The target is a bacterial DUF1902 domain-containing protein, or possibly one domain of it.

Target sequence: MNMELLIWHDGSNWVVKNERLTLSAPTLEELDVEVERFLRGSGMLREGETAEVFMTFDNSTIPQWIRQYAQHYFNRVLEVRG

The site lies mostly on beta strands, and the binder is a nanobody.

Starting sequence: EVQLVESGGGVVQPGGSLRLSCAASGFTISRYFLYWYRQAAGIERELIASISILGRTTYVDSVKGRFTISRDNSENTMYLQMNSLRAEDTGLYYCAANIHYVYSSGEVIYYAYWGQGTLVTVSS

This is the structural model for those sequences.
């Protein structure tokens, strides 16, 4: 299955949202864990099935203190297995 | 070995059109996210359009309805059609490509490539 999420930064956390979920975490690694946990627990992803989560960054929301380390975030795909 | 080469820039009057091309060599764009950025003098480089591996597009508000990003994987080339050009569209236009895939195993593939830019000048 394929899912598309917008990622933005609210000043404290990375946030993802679509019509079915809203999740946040202090780091992208932790956010990915939350997305994986949600998909496995929600019934949208069957055991043994693979999901590709297409993540689009809203770079206009990235605070300056992050921009000094990462000028820009390219979009990415997270693979989740049920 | 890996290159992105922009072309199609030039001088055009306000209200005019240009089509930019971004030709890739040394890799196949089919698995890559693709982007157009622009940079006006004295300003940080700005993302203006993107197109996903699946063909979904995004635009910043200032170019929506005027610019169209597209990809032709068989020609290994991406395009930016720019219509209704304005003086504020003047700048150096860069294409970029990335693959960033995080596998369920934890393995990560990450590459990013940039072109050198093509100049667009909108003046009367």
């Amino acid at each position: 299955m394929n899912m598309e999420l917008l990622i933005w930064h609210d000043g404290s956390n990375w946030v993802v949202k679509n019509e079915r979920l809203t999740l946040s975490a202090p780091t992208l690694e932790e956010l990915d864990v939350e997305v994986e946990r949600f998909l496995r627990g929600s019934g949208m992803l069957r055991e043994g099935e693979t999901a590709e989560v297409f993540m689009t960054f809203d770079n206009s929301t990235i605070p300056q203190w992050i921009r000094q380390y990462a000028q820009h975030y390219f979009n990415r795909v997270l693979e989740v297995r049920g | 070995e890996v290159q992105l080469v922009e072309s199609g820039g030039g001088v055009v009057q306000p209200g005019g059109s240009l089509r930019l091309s971004c030709a890739a060599s040394g890799f196949t764009i089919s698995r890559y996210f693709l982007y157009w950025y622009r940079q006006a003098a004295g300003i940080e480089r700005e993302l203006i359009a993107s197109i996903s591996i699946l063909g979904r597009t995004t635009y910043v508000d200032s170019v929506k309805g005027r610019f169209t990003i597209s990809r032709d994987n068989s020609e290994n080339t991406m395009y930016l059609q720019m219509n209704s050009l304005r003086a504020e569209d003047t700048g150096l236009y860069y294409c970029a490509a990335n693959i960033h895939y995080v596998y369920s195993s934890g393995e990560v593939i990450y590459y990013a490539y940039w072109g050198q830019g093509t100049l667009v000048t909108v003046s009367s």

Numbering runs sequentially along each chain, with no antibody scheme. The binder's CDR3 loop follows target residues Phe74 to Glu79, CDR1 rests on the first part of that strand, and CDR2 reaches target Glu4 and Phe54. All structures and binding outcomes here come from computation, not experiment. Each step modifies the best design so far, called the parent sequence, and its replacements carry forward only if they improve on it.

The first step pairs F33D in CDR1 with Y101F in CDR3, and scores far below the parent sequence. Binder Phe33 lies against target Asn75, Arg76 and Val77, while binder Tyr101 hydrogen-bonds to target Glu52 and Glu79. The variant cannot be placed reliably; losing either the ring at 33 or the hydroxyl at 101 could be responsible.

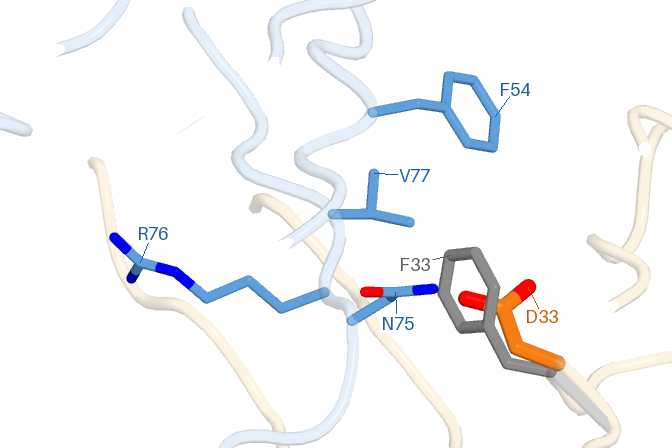
F33D, overlaid on the earlier pose near target Phe54, Asn75, Arg76 and Val77, with the old side chain gray, the new orange and the target blue. In every panel, a dashed line is a polar contact in that particular model; the text counts only contacts that most of the models share.

With H100Y and V102I in CDR3, predicted affinity is higher. Backbone hydrogen bonds to target Val77 and Glu79 persist, the larger isoleucine touches target Arg76 as well as Leu78, and binder Tyr110 meets target Phe74. Fuller packing probably helps, and both replacements are kept.

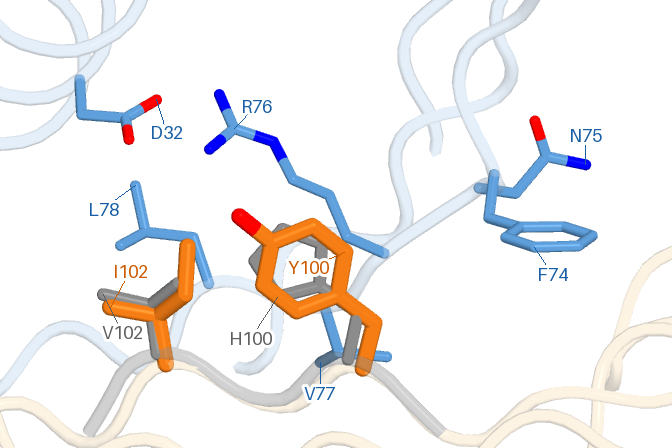
H100Y and V102I beside target Arg76, Val77 and Leu78.

E107R and V108T, farther along CDR3, leave the prediction about level. Neither position contacts the target steadily, before or after, although binder Ser104 loses its contact with target Val80. The parent sequence stands.

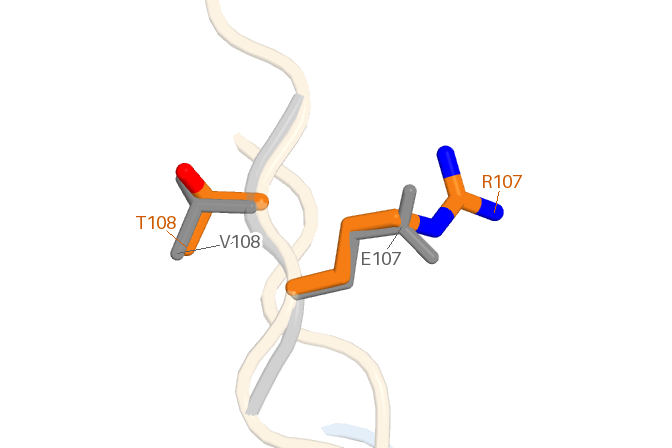
E107R and V108T, with no target residue close enough to draw.

Combining Y100H with Y101Q gives a design expected to be a much weaker binder, with no dependable placement. Histidine already served at 100 in the starting design, so suspicion falls on glutamine, which lacks the ring that binder Tyr101 lays against target Val77.

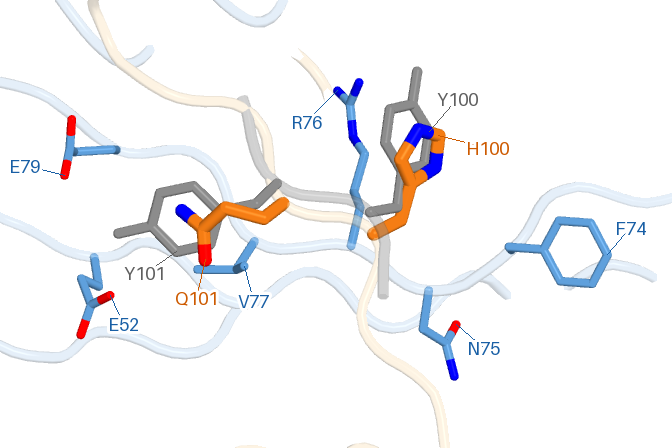
Y100H and Y101Q near target Glu52, Arg76, Val77 and Glu79.

Y101R and S104T come out far behind in the prediction. Both original CDR3 residues hydrogen-bond to target Glu79, and a long arginine or branched threonine might disturb that arrangement. The modelled complex is too uncertain to tell.

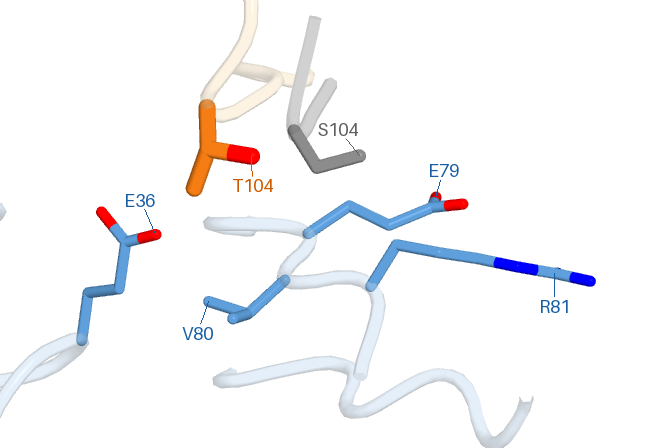
S104T near target Glu79, Val80 and Arg81.

The step joining L54V in CDR2 with I102W is predicted to bind far worse. Binder Leu54 touches target Phe54, and binder Ile102 fits against target Arg76 and Leu78. Valine may be too short or tryptophan too bulky, but no trustworthy structure emerges.

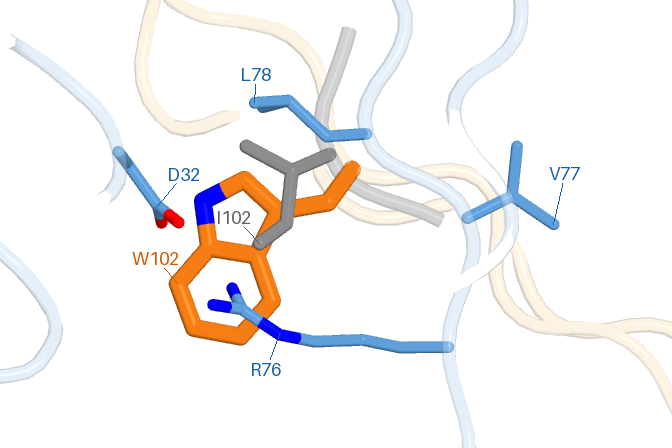
I102W beside target Asp32, Arg76 and Leu78.

I53P in CDR2 and S105D in CDR3 score above the parent sequence and are adopted. Proline keeps isoleucine's contact with target Phe54, while position 105 still has no steady partner. Binder Phe33 now also reaches target Phe54, and binder Leu54 reaches target Asn2, though binder Tyr110 leaves target Phe74. Proline restricts the backbone and may settle CDR2 into a useful shape, but the aspartate could contribute too.

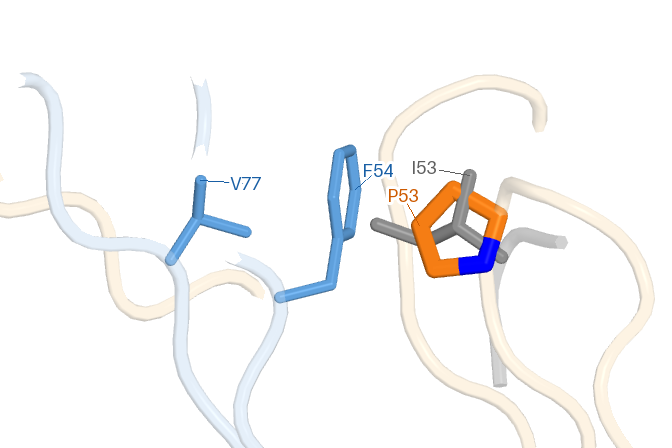
I53P next to target Phe54 and Val77.

With N98L and Y101R in CDR3, predicted affinity is much lower. Leucine still touches target Phe74 but cannot make asparagine's hydrogen bond to the backbone of target Asn75. Arginine forms salt bridges with target Glu52 and Glu79, yet loses tyrosine's packing against them. Matching charges apparently does not make up for these losses.

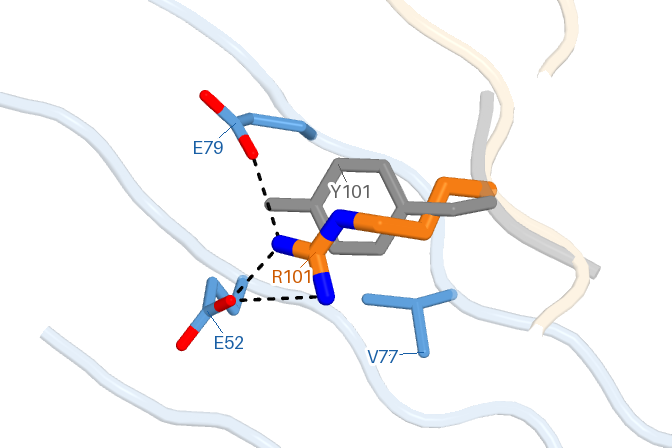
Y101R among target Glu52, Val77 and Glu79.

S50G and S52T, both in CDR2, come out behind in the prediction. Threonine keeps the hydrogen bond to target Glu4 and adds packing, while glycine gives up a faint contact with target Asn75. The cost may lie elsewhere, since binder Tyr35 loses its hold on target Phe74 and Asn75.

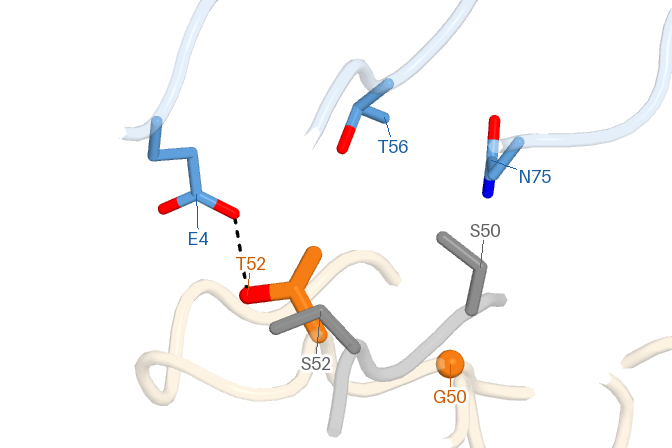
S50G and S52T near target Glu4, Thr56 and Asn75.

Y101R together with I102V scores far below the parent sequence. Arginine again pairs with target Glu52 and Glu79, but the smaller valine no longer reaches target Arg76, and binder Ser104 loses packing and its side-chain hydrogen bond to target Glu79. Either replacement could be loosening the fit of CDR3.

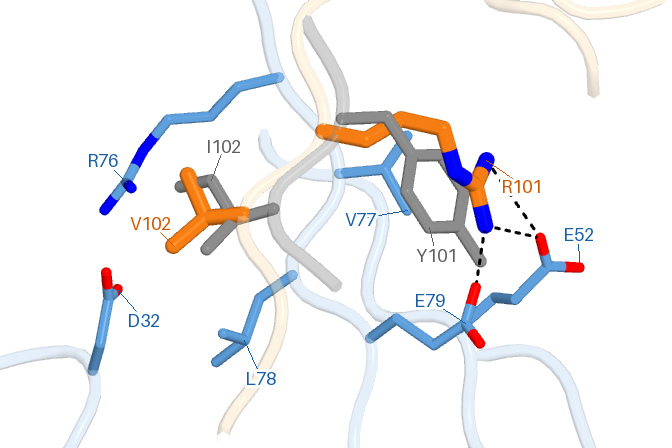
Y101R and I102V along target Glu52 and Arg76 to Glu79.

The variant with Y100K and I102V is expected to be a much weaker binder. Both positions keep their contacts, but binder Tyr101, between them, loses packing with target Glu52 and its hydrogen bond to target Glu79. Lysine also puts a positive charge beside target Arg76, which may be unfavorable.

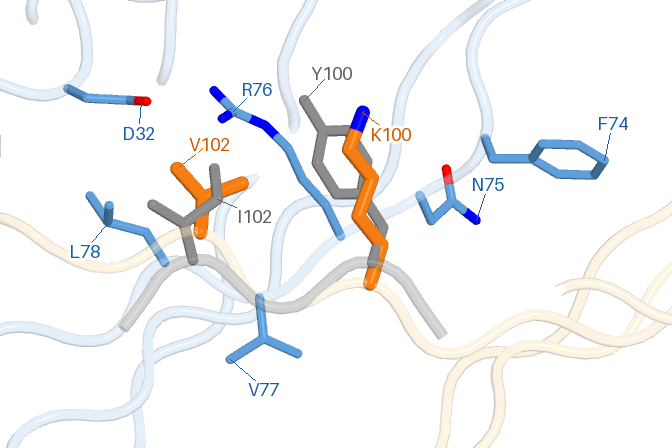
Y100K and I102V beside target Arg76, Val77 and Leu78.

Y35H in CDR1 and P53G in CDR2 make predicted affinity far lower. The shorter histidine loses tyrosine's packing against target Phe74 and Asn75, along with its hydrogen bonding to the latter. Glycine only grazes target Phe54 and probably makes the loop more flexible, so both replacements may do harm.

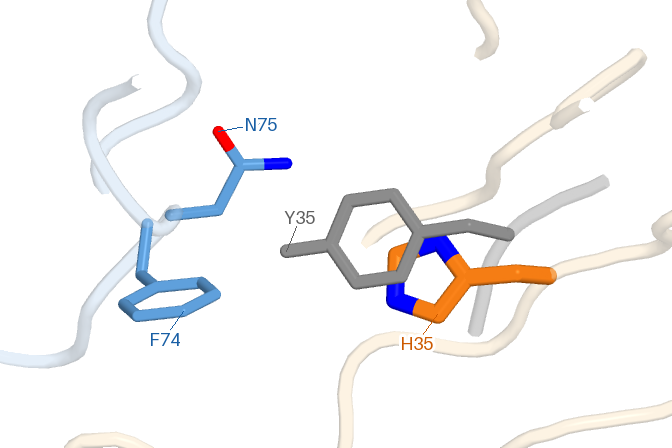
Y35H near target Phe74 and Asn75.

E107R and V108T return on the current parent sequence, and this time come out ahead in the prediction, so both are kept. Neither has a steady target contact, but binder Arg31 gains a salt bridge with target Glu52 and binder Tyr110 regains target Phe74, while binder Phe33 leaves target Val77. The benefit appears indirect and may depend on the surrounding sequence, since the same pair was neutral earlier.

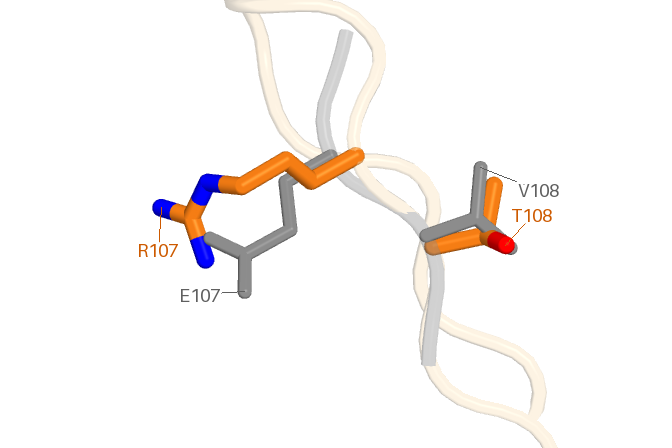
E107R and V108T, with no target residue within drawing range.

With P53I and Y101R, the design is predicted to bind far worse. Isoleucine still touches target Phe54, but CDR2 loses a hydrogen bond to target Glu4 and its contact with target Asn2. Arginine pairs with target Glu52 while losing target Glu79, suggesting that both loops fit less well.

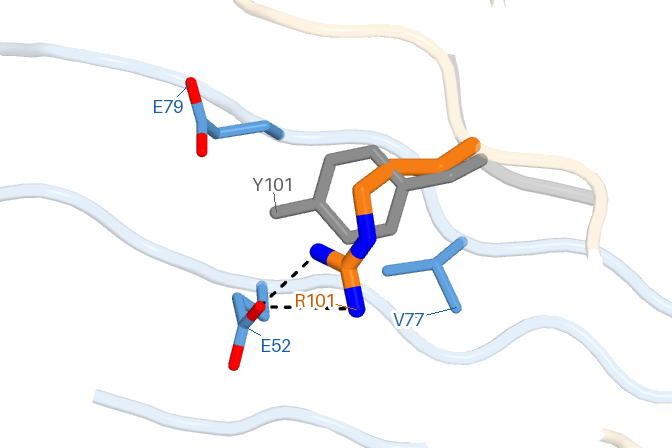
Y101R facing target Glu52, Val77 and Glu79.

I102L and Y103P in CDR3 score below the parent sequence. Leucine keeps isoleucine's packing and backbone bonds, and proline, like tyrosine, merely brushes target Glu79. The contacts do not explain the drop, though proline often suits strand-like segments poorly.

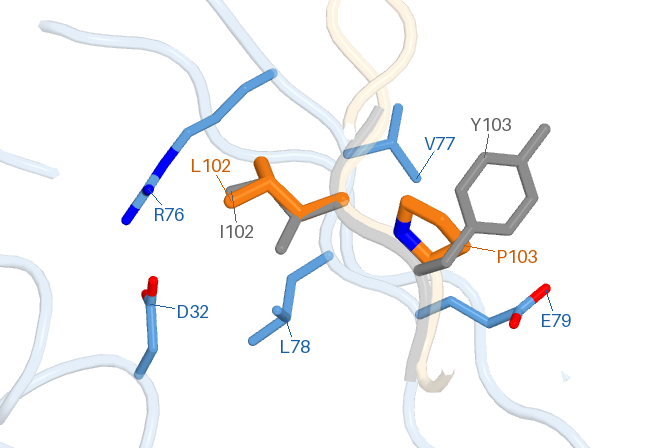
I102L and Y103P along target Arg76 to Glu79.

Predicted affinity with Y100D and Y103N is much lower. Aspartate stays against target Arg76 and asparagine gains packing with target Glu79, but binder Tyr101 and the backbone of binder Ser104 lose hydrogen bonds to that glutamate. Both charges have now fared badly at 100, hinting that the aromatic ring helps position its neighbors.

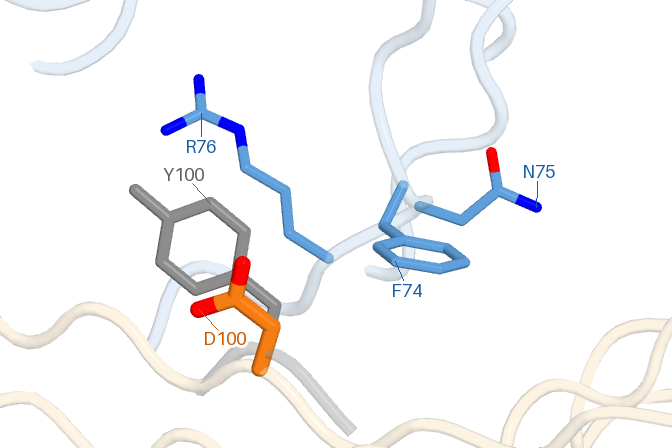
Y100D beside target Phe74, Asn75 and Arg76.

F33T with Y103K comes out far behind in the prediction. Position 103 remains peripheral, whereas threonine keeps target Asn75 but loses the ring's contacts with target Phe54 and Arg76. Binder Asn98 also loses its hydrogen bond to target Asn75. The missing ring is the likelier cause.

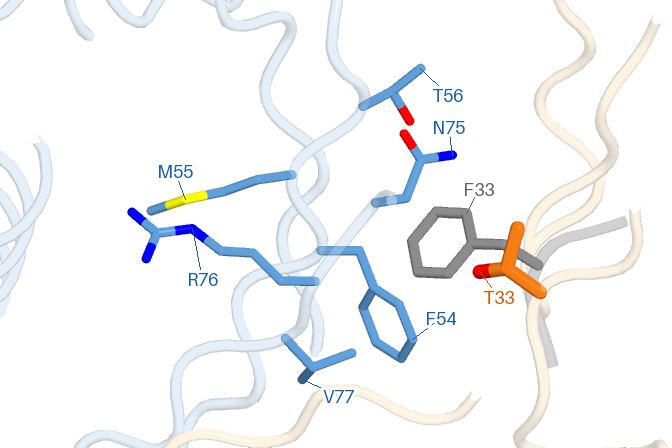
F33T near target Phe54, Asn75 and Arg76.

F33M and S50N yield what is expected to be a far weaker binder. Methionine, although hydrophobic, also loses target Phe54 and Arg76, and the new asparagine finds no steady partner. Binder Tyr35 and Asn98 both lose their bonds to the backbone of target Asn75, suggesting that a flexible chain substitutes poorly for a flat ring here.

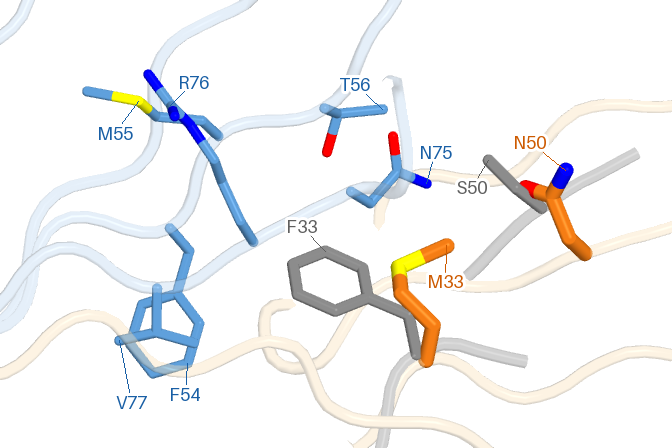
F33M and S50N near target Phe54, Thr56, Asn75 and Arg76.

The step combining Y35N with R56V in CDR2 scores below the parent sequence. Valine keeps arginine's packing against target Glu4 and adds target Thr56, but lacks the complementary charge. Asparagine, like histidine before it, seems too short to reach target Phe74 and Asn75.

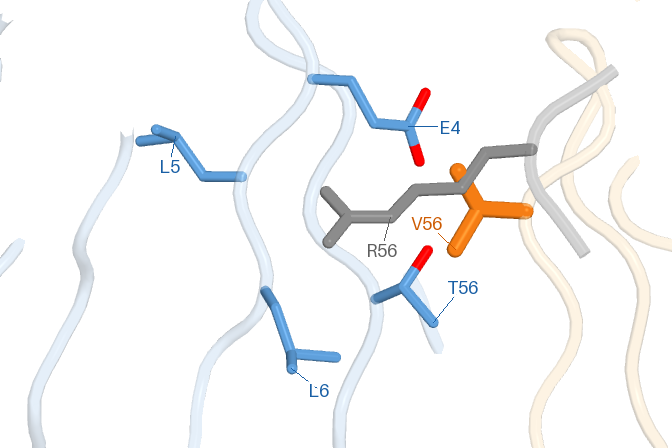
R56V near target Glu4 and Thr56.

The best design overall carries I53P, H100Y, V102I, S105D, E107R and V108T. It is predicted to bind far better than the starting nanobody, with a confidently modelled interface.

Final sequence: EVQLVESGGGVVQPGGSLRLSCAASGFTISRYFLYWYRQAAGIERELIASISPLGRTTYVDSVKGRFTISRDNSENTMYLQMNSLRAEDTGLYYCAANIYYIYSDGRTIYYAYWGQGTLVTVSS

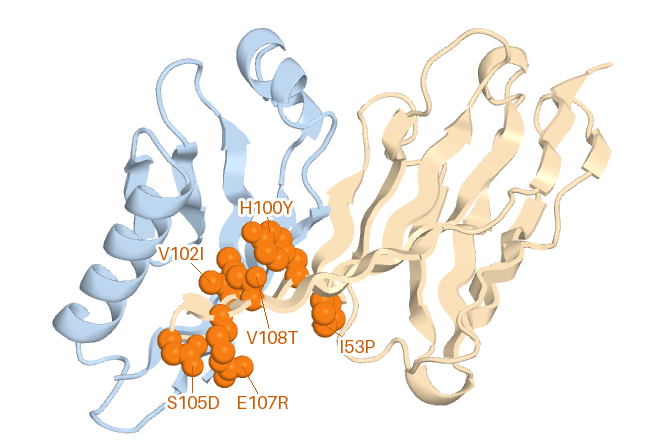
The whole final complex, with the target pale blue, the binder pale orange and the side chains that differ from the start as orange spheres.

Against this target, the predictions favor a CDR3 whose backbone pairs with target Val77 and Glu79. Along it they favor tyrosine at 100 against target Arg76, isoleucine at 102 against target Arg76 and Leu78, and a small hydrogen-bonding serine at 104. Tyrosine at 101 supplies both packing and hydrogen bonds to target Glu52 and Glu79. Around target Phe54, Phe74 and Asn75, the preferred binder residues are aromatic Phe33 and Tyr35, polar Asn98 and rigid Pro53.

Because the replacements came in pairs, each single-position lesson is an inference. Even so, the predictions argue against losing the rings at 33 or 101, shortening the side chain at 35, charging position 100, or putting tryptophan at 102. Arginine at 101 looks a natural match for the target's glutamates, yet every variant carrying it has far lower predicted affinity.